Interviewer: The target is a thioredoxin-like domain-containing protein, with this sequence: MKRRQLEWVVKTLNAWLITALLVLPLPAFAQTYLLMAEEAGCAWCARWNEEISHIYPKTAEGRTAPLQRYDLHGAAPDVDFAQKVRFTPTFILIHDGTEVGRIEGYPGEDFFWSLLTMMFERAGIPLDNTD

The starting design is a 76-residue minibinder: MRYKFFEKLAEVTSEEEFKELMEEFRKEFLELLEEFINENRDELSDKDIESFFKTYETVLEMMAEMFRELVKREKQ

The predicted pose of the binder on its target:
């Protein structure tokens, strides 16, 4: 085999190896997020958005479980819900694609944070306390 | 962070203290409902009210479960 043919074969094999690495499943890292079911005209949703939404991503809770929203009447996310979502707002703590707790409704700031903390502790999920 | 009841619950050392905390929670939760109704009377539906009471039930159940775990750990 001539030297140029070997170099071309090696270049082609390296391209296939790089491509194969890109399609291999990466090691799963634990993914934790807070799913919010919402809908138009929801009074408690509006209150949560006014009181919490702007500060949530700046908290240890928000860094540990970033918020994702969906419309209750639209396509539901592909997660293992423990039960049907019937109320808005409903906050569902998802860990590795599985529901590990939920808050059905919005009980005000103090109770919301207390409930969320209890869900993290019950699930054994440490908070991201990095500054 | 606003962990008032959670911080108090973690410090509970007796069934009597737990009952006192639960009564404080009940009072504050009912006050929150009254405030919300007064602020949003024309926008509230029966489902909004039902959602509030469902949240109350959820909080009660979680607090009771946490207390049982605290008692269980102390008796090991």
């Amino acid at each position: 085999m001539k030297r140029r043919q070997l170099e071309w074969v090696v270049k082609t094999l390296n391209a296939w190896l790089i491509t194969a690495l890109l399609v291999l499943p990466l090691p799963a890292f634990a993914q934790t997020y807070l799913l919010m079911a919402e809908e138009a005209g929801c009074a408690w949703c509006a209150r949560w958005n006014e009181e919490i939404s702007h500060i949530y991503p700046k908290t240890a809770e928000g860094r540990t479980a970033p918020l994702q929203r969906y419309d209750l009447h639209g396509a539901a996310p592909d997660v293992d819900f423990a039960q049907k979502v019937r109320f808005t707002p409903t906050f569902i703590l998802i860990h590795d694609g599985t529901e590990v707790g939920r808050i059905e409704g919005y009980p005000g700031e103090d109770f919301f944070w207390s409930l969320l903390t209890m869900m993290f502790e019950r699930a054994g999920i440490p908070l991201d306390n990095t500054d | 962070m606003r962990y008032k009841f959670f911080e108090k619950l973690a410090e509970v050392t007796s069934e009597e203290e737990f009952k006192e905390l639960m009564e404080e929670f009940r009072k504050e939760f009912l006050e929150l409902l009254e405030e919300f109704i007064n602020e949003n009377r024309d926008e509230l539906s029966d489902k909004d009210i039902e959602s509030f009471f469902k949240t109350y039930e959820t909080v009660l159940e979680m607090m009771a479960e946490m207390f049982r775990e605290l008692v269980k750990r102390e008796k090991q």

What is the site like?

Designer: It combines a strand running through target E104, loops bearing F87 and P107, and a helix presenting F111, L115 and M118, with W44 and several charged residues around them. The structures and binding effects we discuss all come from computation, and none is measured.

Interviewer: Round one makes three replacements in the binder: R to Y at position 2, F to A at 29 and S to G at 51. The starting design has no reliable pose, so the old contacts are unknown. Would this variant be preferred?

Designer: No, the start is predicted to bind better. The variant has no reliable pose either, so contacts cannot explain the difference.

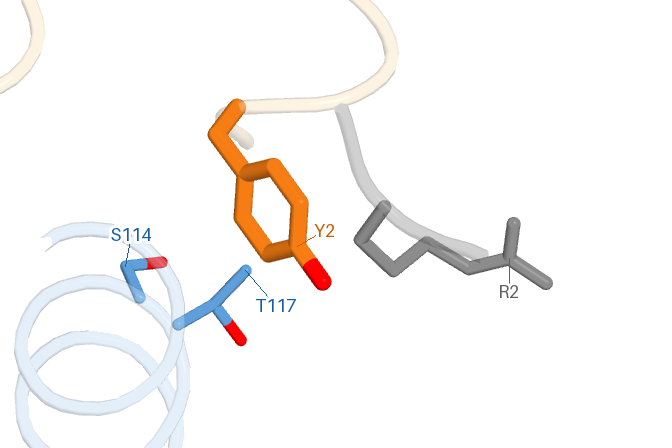
R to Y at binder position 2 near target S114 and T117, with the old side chain gray, the new one orange and target residues blue. Throughout, dashed lines are the polar contacts of just the one model drawn; the text counts only contacts that most of the models share.

Interviewer: Round two tries Y to L at position 3 in the opening loop, F to G at 36 in helix two and T to Q at 55 in helix three. Is binding lower or higher?

Designer: Lower, by prediction, again without a settled pose. Glycine tends to destabilize helices, which may contribute.

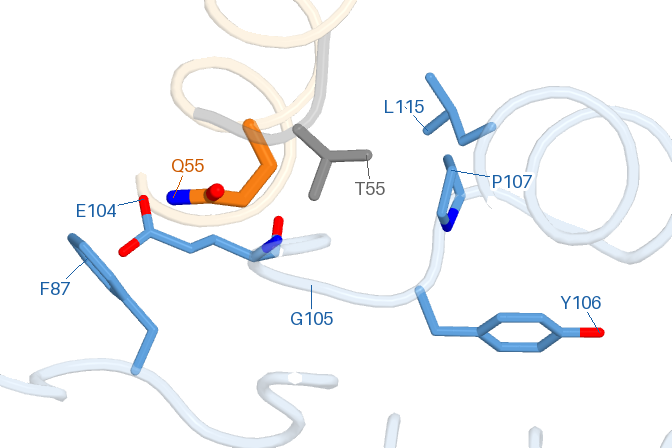
T to Q at binder position 55, with target F87, E104, Y106 and L115.

Interviewer: Round three has F to M at position 25 and L to I at 32, both in helix two, and D to L at 48 in helix three. What is the consequence?

Designer: Predicted binding weakens. Neither design has a trustworthy placement, so the cause stays open.

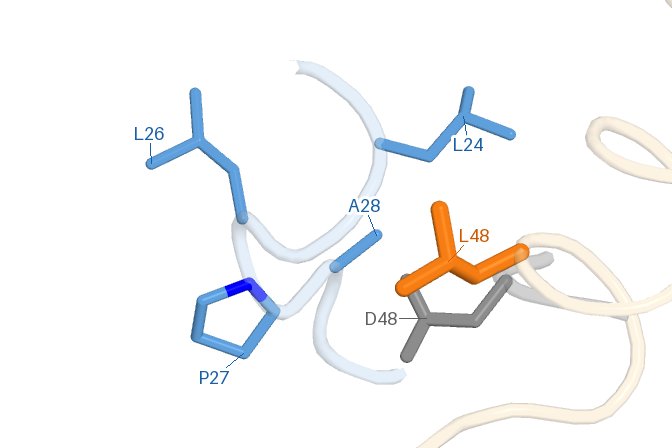
D to L at binder position 48, with target L24, L26, P27 and A28.

Interviewer: Round four brings F to Y at position 29, E to I at 35 and, in the loop after helix two, L to F at 44. Stronger or weaker?

Designer: Weaker in the model, with no dependable contacts to interpret. The start remains the current lead.

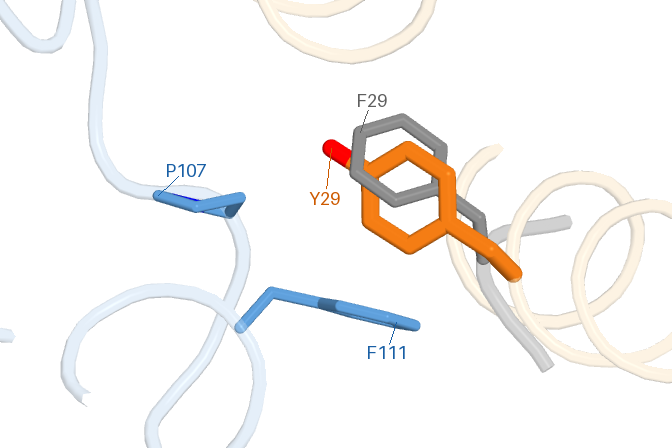
F to Y at binder position 29, with target P107 and F111.

Interviewer: Round five tries Y to I at position 3, F to E at 6 in helix one and K to R at 54 in helix three. Would it be preferred over the current lead?

Designer: Yes, it is predicted to bind far better, and all three replacements carry forward. A clear pose emerges. Binder I3 makes a backbone hydrogen bond to target S114, E6 rests against target E121, and R54 forms a salt bridge with target E104. Arginine's long reach and broad charged tip may suit that acid, though no replacement can take the credit alone.

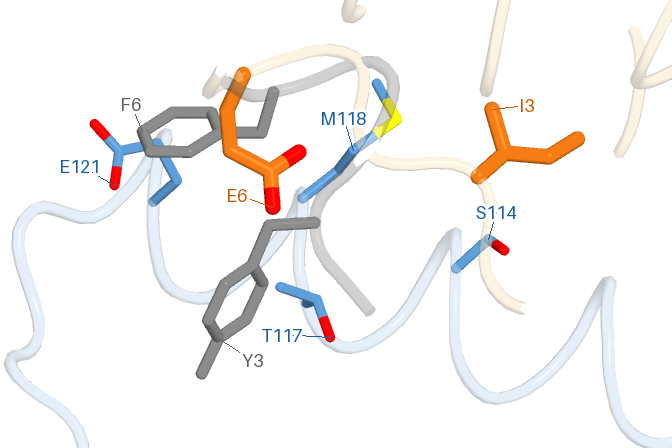
F to E at binder position 6 and Y to I at 3, with target S114, T117, M118 and E121.

Interviewer: Round six has M to L at position 1, S to Y at 51 and F to Y at 52. Binder M1 has a backbone hydrogen bond to target D110, S51 sits against target F87 and E104, and F52 covers target G105, Y106 and P107. Lower or higher?

Designer: Predicted binding is much lower, and the pose becomes uncertain. A ring may not fit where the small serine sits, and the hydroxyl added at 52 may lack room or a partner.

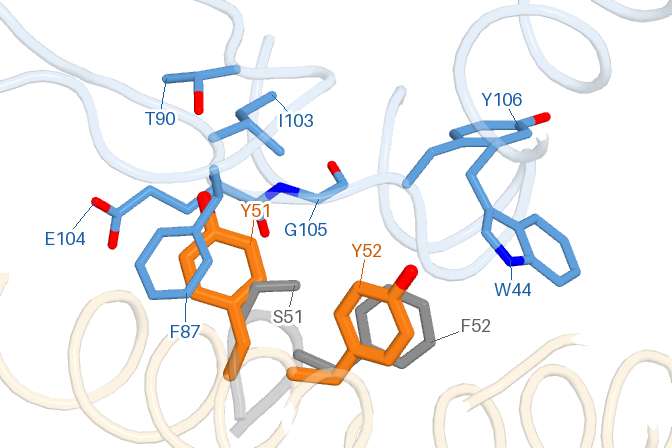
S to Y at binder position 51 and F to Y at 52, with target W44, F87, E104 and Y106.

Interviewer: Round seven makes F to M at position 52, R to N at 54 and V to I at 59. The first two hold the target's P107 loop and E104, while V59 meets target F111, L115 and M118. What follows?

Designer: Modelled binding weakens greatly, with no reliable pose. Asparagine cannot make the salt bridge, and flexible methionine probably replaces a flat ring poorly.

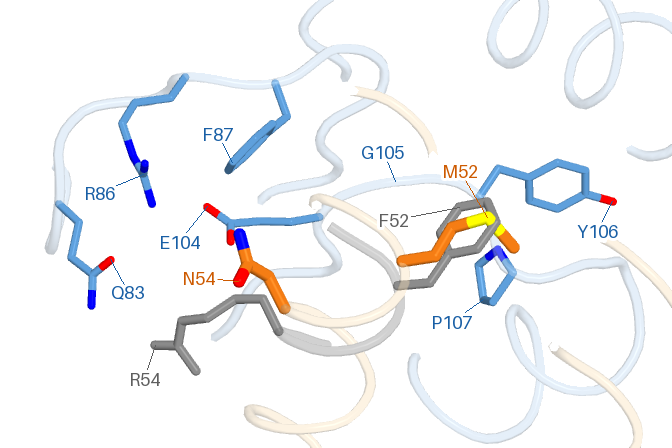
F to M at binder position 52 and R to N at 54, with target F87, E104, Y106 and P107.

Interviewer: Round eight tries R to I at position 2, R to K at 54 and T to W at 58. Binder R2 pairs with target E61 and lies against W113, R54 pairs with target E104, and T58 only grazes target R102. Stronger or weaker?

Designer: Much weaker, as computed, and the placement is unresolved. Isoleucine gives up the charge pairing at 2. Lysine keeps the charge at 54, but its effect cannot be separated from that loss or from tryptophan's bulk.

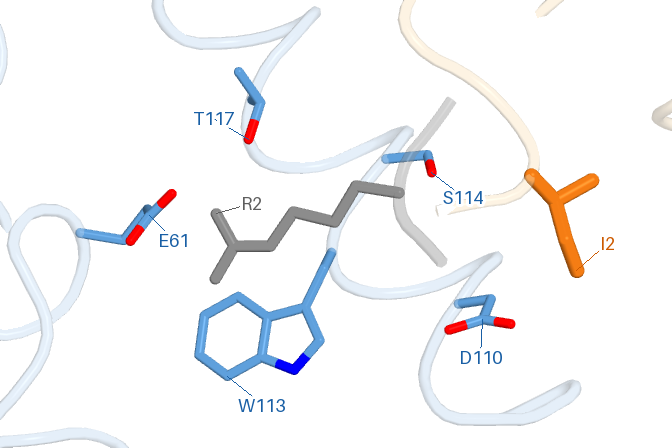
R to I at binder position 2, with target E61, D110 and W113.

Interviewer: Round nine has E to L at position 6, E to A at 43 and L to F at 44. Binder E6 touches target E121. E43 has a backbone hydrogen bond to target W44 and a salt bridge to target R47, and binder L44 leans on the same tryptophan. Would the variant be preferred?

Designer: No, the current lead is predicted to bind far better. The variant has no clear pose. Losing the acid opposite target R47 is one plausible cause.

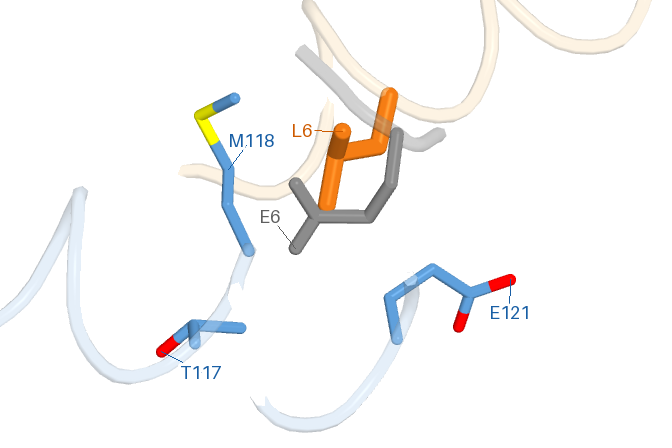
E to L at binder position 6, with target T117, M118 and E121.

Interviewer: Round ten brings M to R at position 1, E to K at 43 and Y to R at 56. Binder M1 and E43 engage target D110, W44 and R47, and Y56 just brushes target F111. Lower or higher?

Designer: Far lower in the prediction, without a dependable pose. Lysine at 43 would face target R47 with a like charge, possibly turning attraction into repulsion.

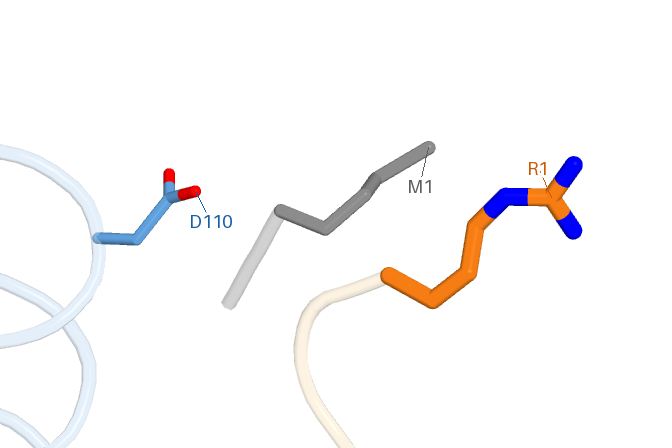
M to R at binder position 1, with target D110.

Interviewer: Round eleven tries I to L at position 3, K to V at 47 and T to A at 55. Binder I3 bonds to target S114. K47 hydrogen-bonds to the backbone of target R86 and lies on F87. T55 bonds to the backbone of target E104 and touches I103 and F111. What is the effect?

Designer: Predicted binding becomes much weaker, and the pose shifts. Binder L3 and V47 scarcely reach the target, while A55 meets target E104 backbone to backbone and moves against G105, Y106 and P107. Binder M1 also loses its bond to target D110. Removing the polar side chains at 47 and 55 may let the helix slide.

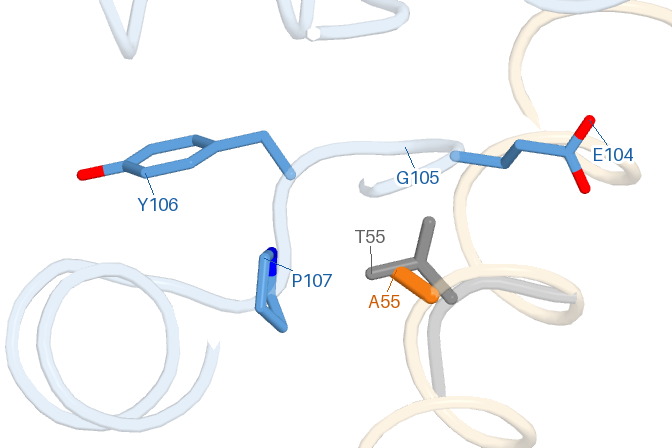
T to A at binder position 55, with target E104, G105, Y106 and P107.

Interviewer: Round twelve has F to Y at position 5, T to S at 55 and E to D at 61. Binder F5 contacts target M118, T55 bonds to the target's E104 backbone beside I103 and F111, and binder E61 has no lasting contact. Stronger or weaker?

Designer: Stronger, by prediction, so this becomes the current lead with all three replacements. Binder Y5 covers target T117 as well as M118, S55 keeps the hydrogen bond and the F111 contact, and D61 still has no steady partner. Binder F29 gains target L115 and R54 packs against E104, although E6, V59 and M62 each lose some packing. Serine may allow a closer fit while keeping the hydroxyl, but its share of the gain is unknown.

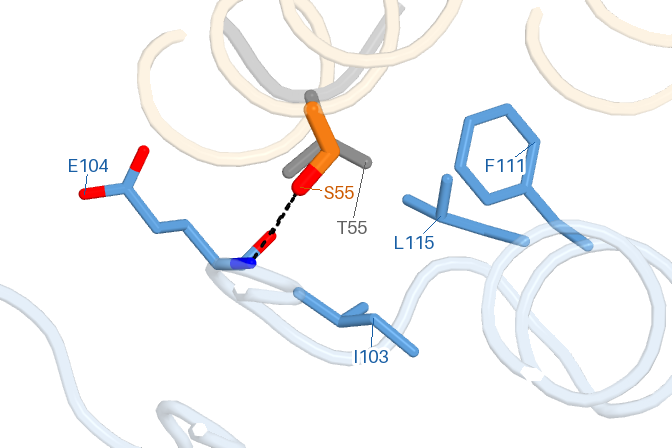
T to S at binder position 55, with target I103, E104, F111 and L115.

Interviewer: Round thirteen makes L to D at position 32, S to T at 51 and F to A at 52. Binder L32 rests on target D110 and F111, S51 on target F87 and E104, and F52 on the target's P107 loop. Would this be preferred?

Designer: No, the current lead is expected to bind far better. The binder shifts, D32 has no steady contact, T51 meets target W44 and F87, and A52 touches W44 instead of the loop. Binder R2 and I3 lose their hold on target E61, W113 and S114. The likely costs are the missing ring and an acid placed near target D110.

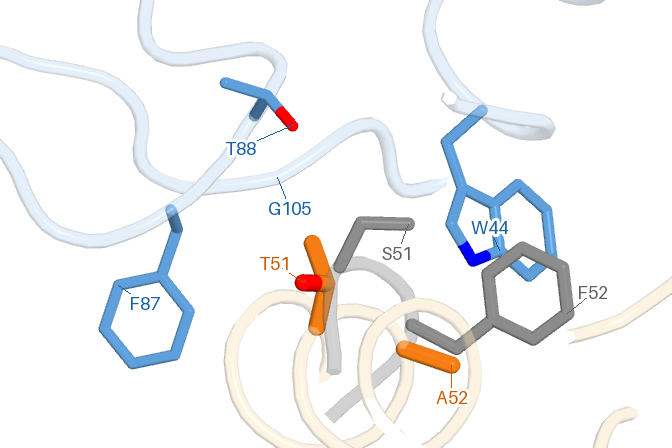
S to T at binder position 51 and F to A at 52, with target W44, F87, T88 and G105.

Interviewer: Round fourteen tries S to T at position 51, R to K at 54 and M to F at 62. Binder S51 and R54 both touch target F87 and E104. R54 also pairs with that acid and hydrogen-bonds to target Q83, despite the like charge of nearby R86. M62 meets target M118, M119 and R122. Lower or higher?

Designer: Modelled binding is much lower, in a different pose. Binder T51 trades target E104 for W44, and K54 keeps the salt bridge but lacks the Q83 bond. F62 lands on target F111, S114, L115 and M118, the patch binder F29 occupies in the current lead. A rigid ring may not fit the methionine's original place.

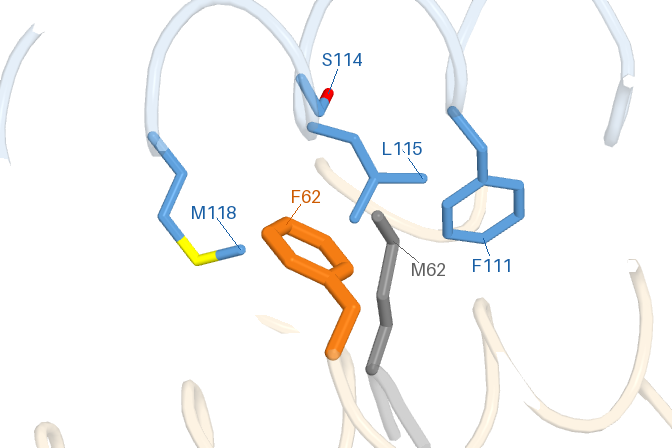
M to F at binder position 62, with target F111, S114, L115 and M118.

Interviewer: Round fifteen brings Y to R at position 5, L to Y at 9 and S to F at 51. Binder Y5 lies over target T117 and M118, L9 grazes target E121, and S51 sits by target F87 and E104. What happens?

Designer: Predicted binding falls steeply and no clear pose remains. As in round six, a ring at 51 may crowd the interface, and position 5 also loses its aromatic packing.

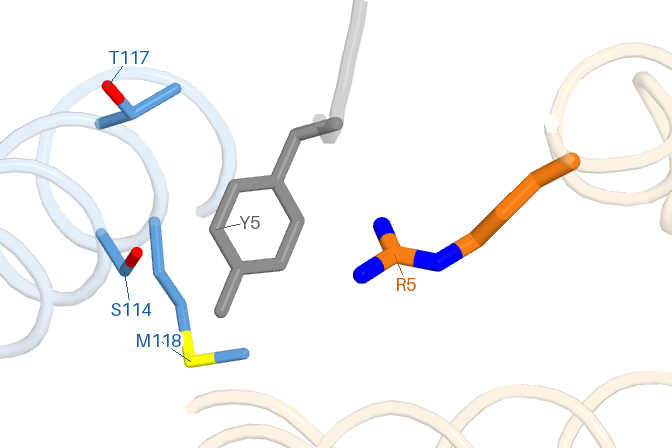
Y to R at binder position 5, with target S114, T117 and M118.

Interviewer: Round sixteen has F to L at position 25, L to D at 32 and S to T at 51. Binder F25 has no lasting target contact, L32 touches target D110 and F111, and S51 touches target F87 and E104. Stronger or weaker?

Designer: Far weaker, as predicted, with a shifted pose. Binder L25 reaches target F111, but D32 has no stable partner and T51 keeps only F87. Binder R2 and I3 lose the same contacts as in round thirteen. Since F52 stays this time, the replacements at 32 and 51 come under suspicion, though neither is tested alone.

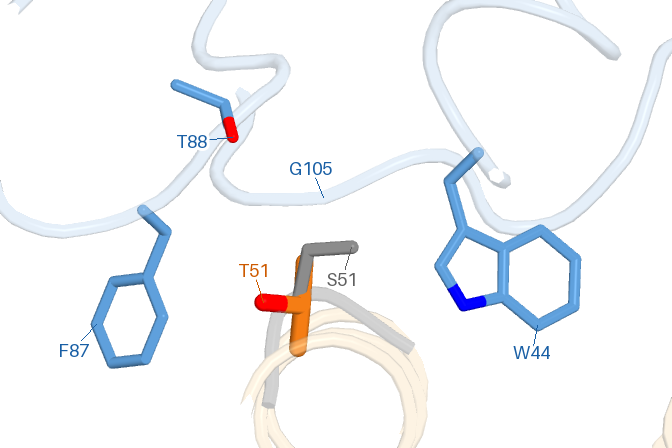
S to T at binder position 51, with target W44, F87, T88 and G105.

Interviewer: Round seventeen tries E to N at position 6, F to S at 29 and D to L at 48. Binder E6 only skims target E121 and L127, F29 packs against target F111, S114, L115 and M118, and D48 hydrogen-bonds to target W44. Would it be preferred?

Designer: No, the prediction strongly favors the current lead, and the variant cannot be placed reliably. Serine is probably too small and polar for that largely hydrophobic patch, and leucine's side chain cannot hydrogen-bond.

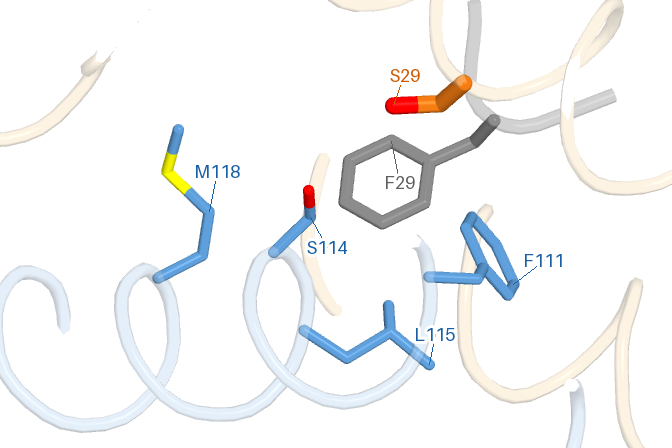
F to S at binder position 29, with target F111, S114, L115 and M118.

Interviewer: Round eighteen makes R to K at position 2, F to I at 52 and S to I at 55. Binder R2 engages target E61, D110 and W113, F52 covers the target's P107 loop, and S55 bonds to the target's E104 backbone beside F111. Lower or higher?

Designer: Much lower in the model, with no settled pose. Isoleucine offers neither a flat ring at 52 nor a hydroxyl at 55, and its branching may crowd both places.

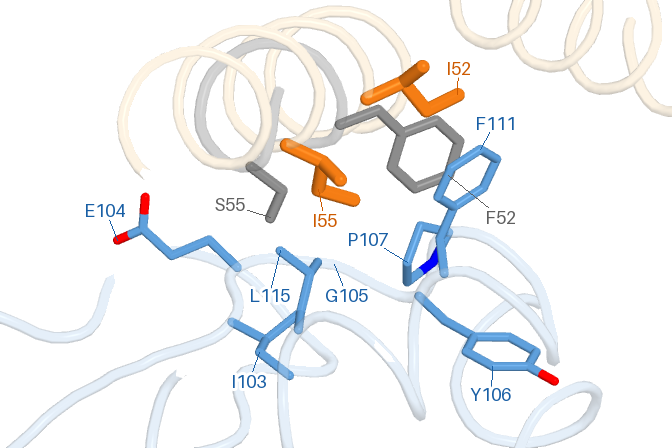
S to I at binder position 55 and F to I at 52, with target E104, Y106, P107 and F111.

Interviewer: Which design comes out best overall?

Designer: The one from round twelve, which keeps the replacements from round five. It has a well-defined modelled interface and is predicted to bind far better than the start. Its sequence is: MRIKYEEKLAEVTSEEEFKELMEEFRKEFLELLEEFINENRDELSDKDIESFFRSYETVLDMMAEMFRELVKREKQ

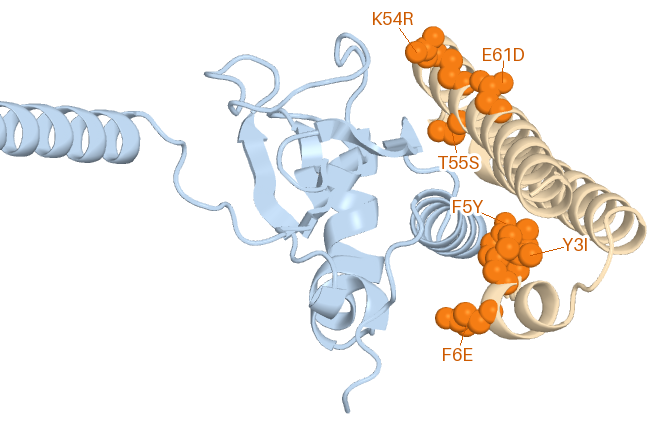
The final complex, with the target pale blue, the binder pale orange and side chains that differ from the start as orange spheres.

Interviewer: What does this target want from a binder?

Designer: The predictions favor a hydrophobic center, with binder F29, L32 and L33 around target F111, F36 and F52 against the P107 loop, and V59, M62 and M63 along the helix bearing L115 and M118. Beside target F87 and E104, they favor small side chains, with serine at 51 and a hydroxyl at 55 to meet the target's backbone.

At the rim they favor matched charges, pairing binder R2 with target E61, E43 with R47, E50 with R86, R54 with E104 and E65 with R122. Binder K47 and D48 add hydrogen bonds, while I3 and Y5 lie along the target's S114 to M118 stretch.

They disfavor extra bulk at 51, anything larger than threonine at 55, replacing the phenylalanine at 29 or 52, an acid at 32, and removing or reversing the paired charges at 2, 43 and 54. Every round changes three residues together, so these preferences remain inferences.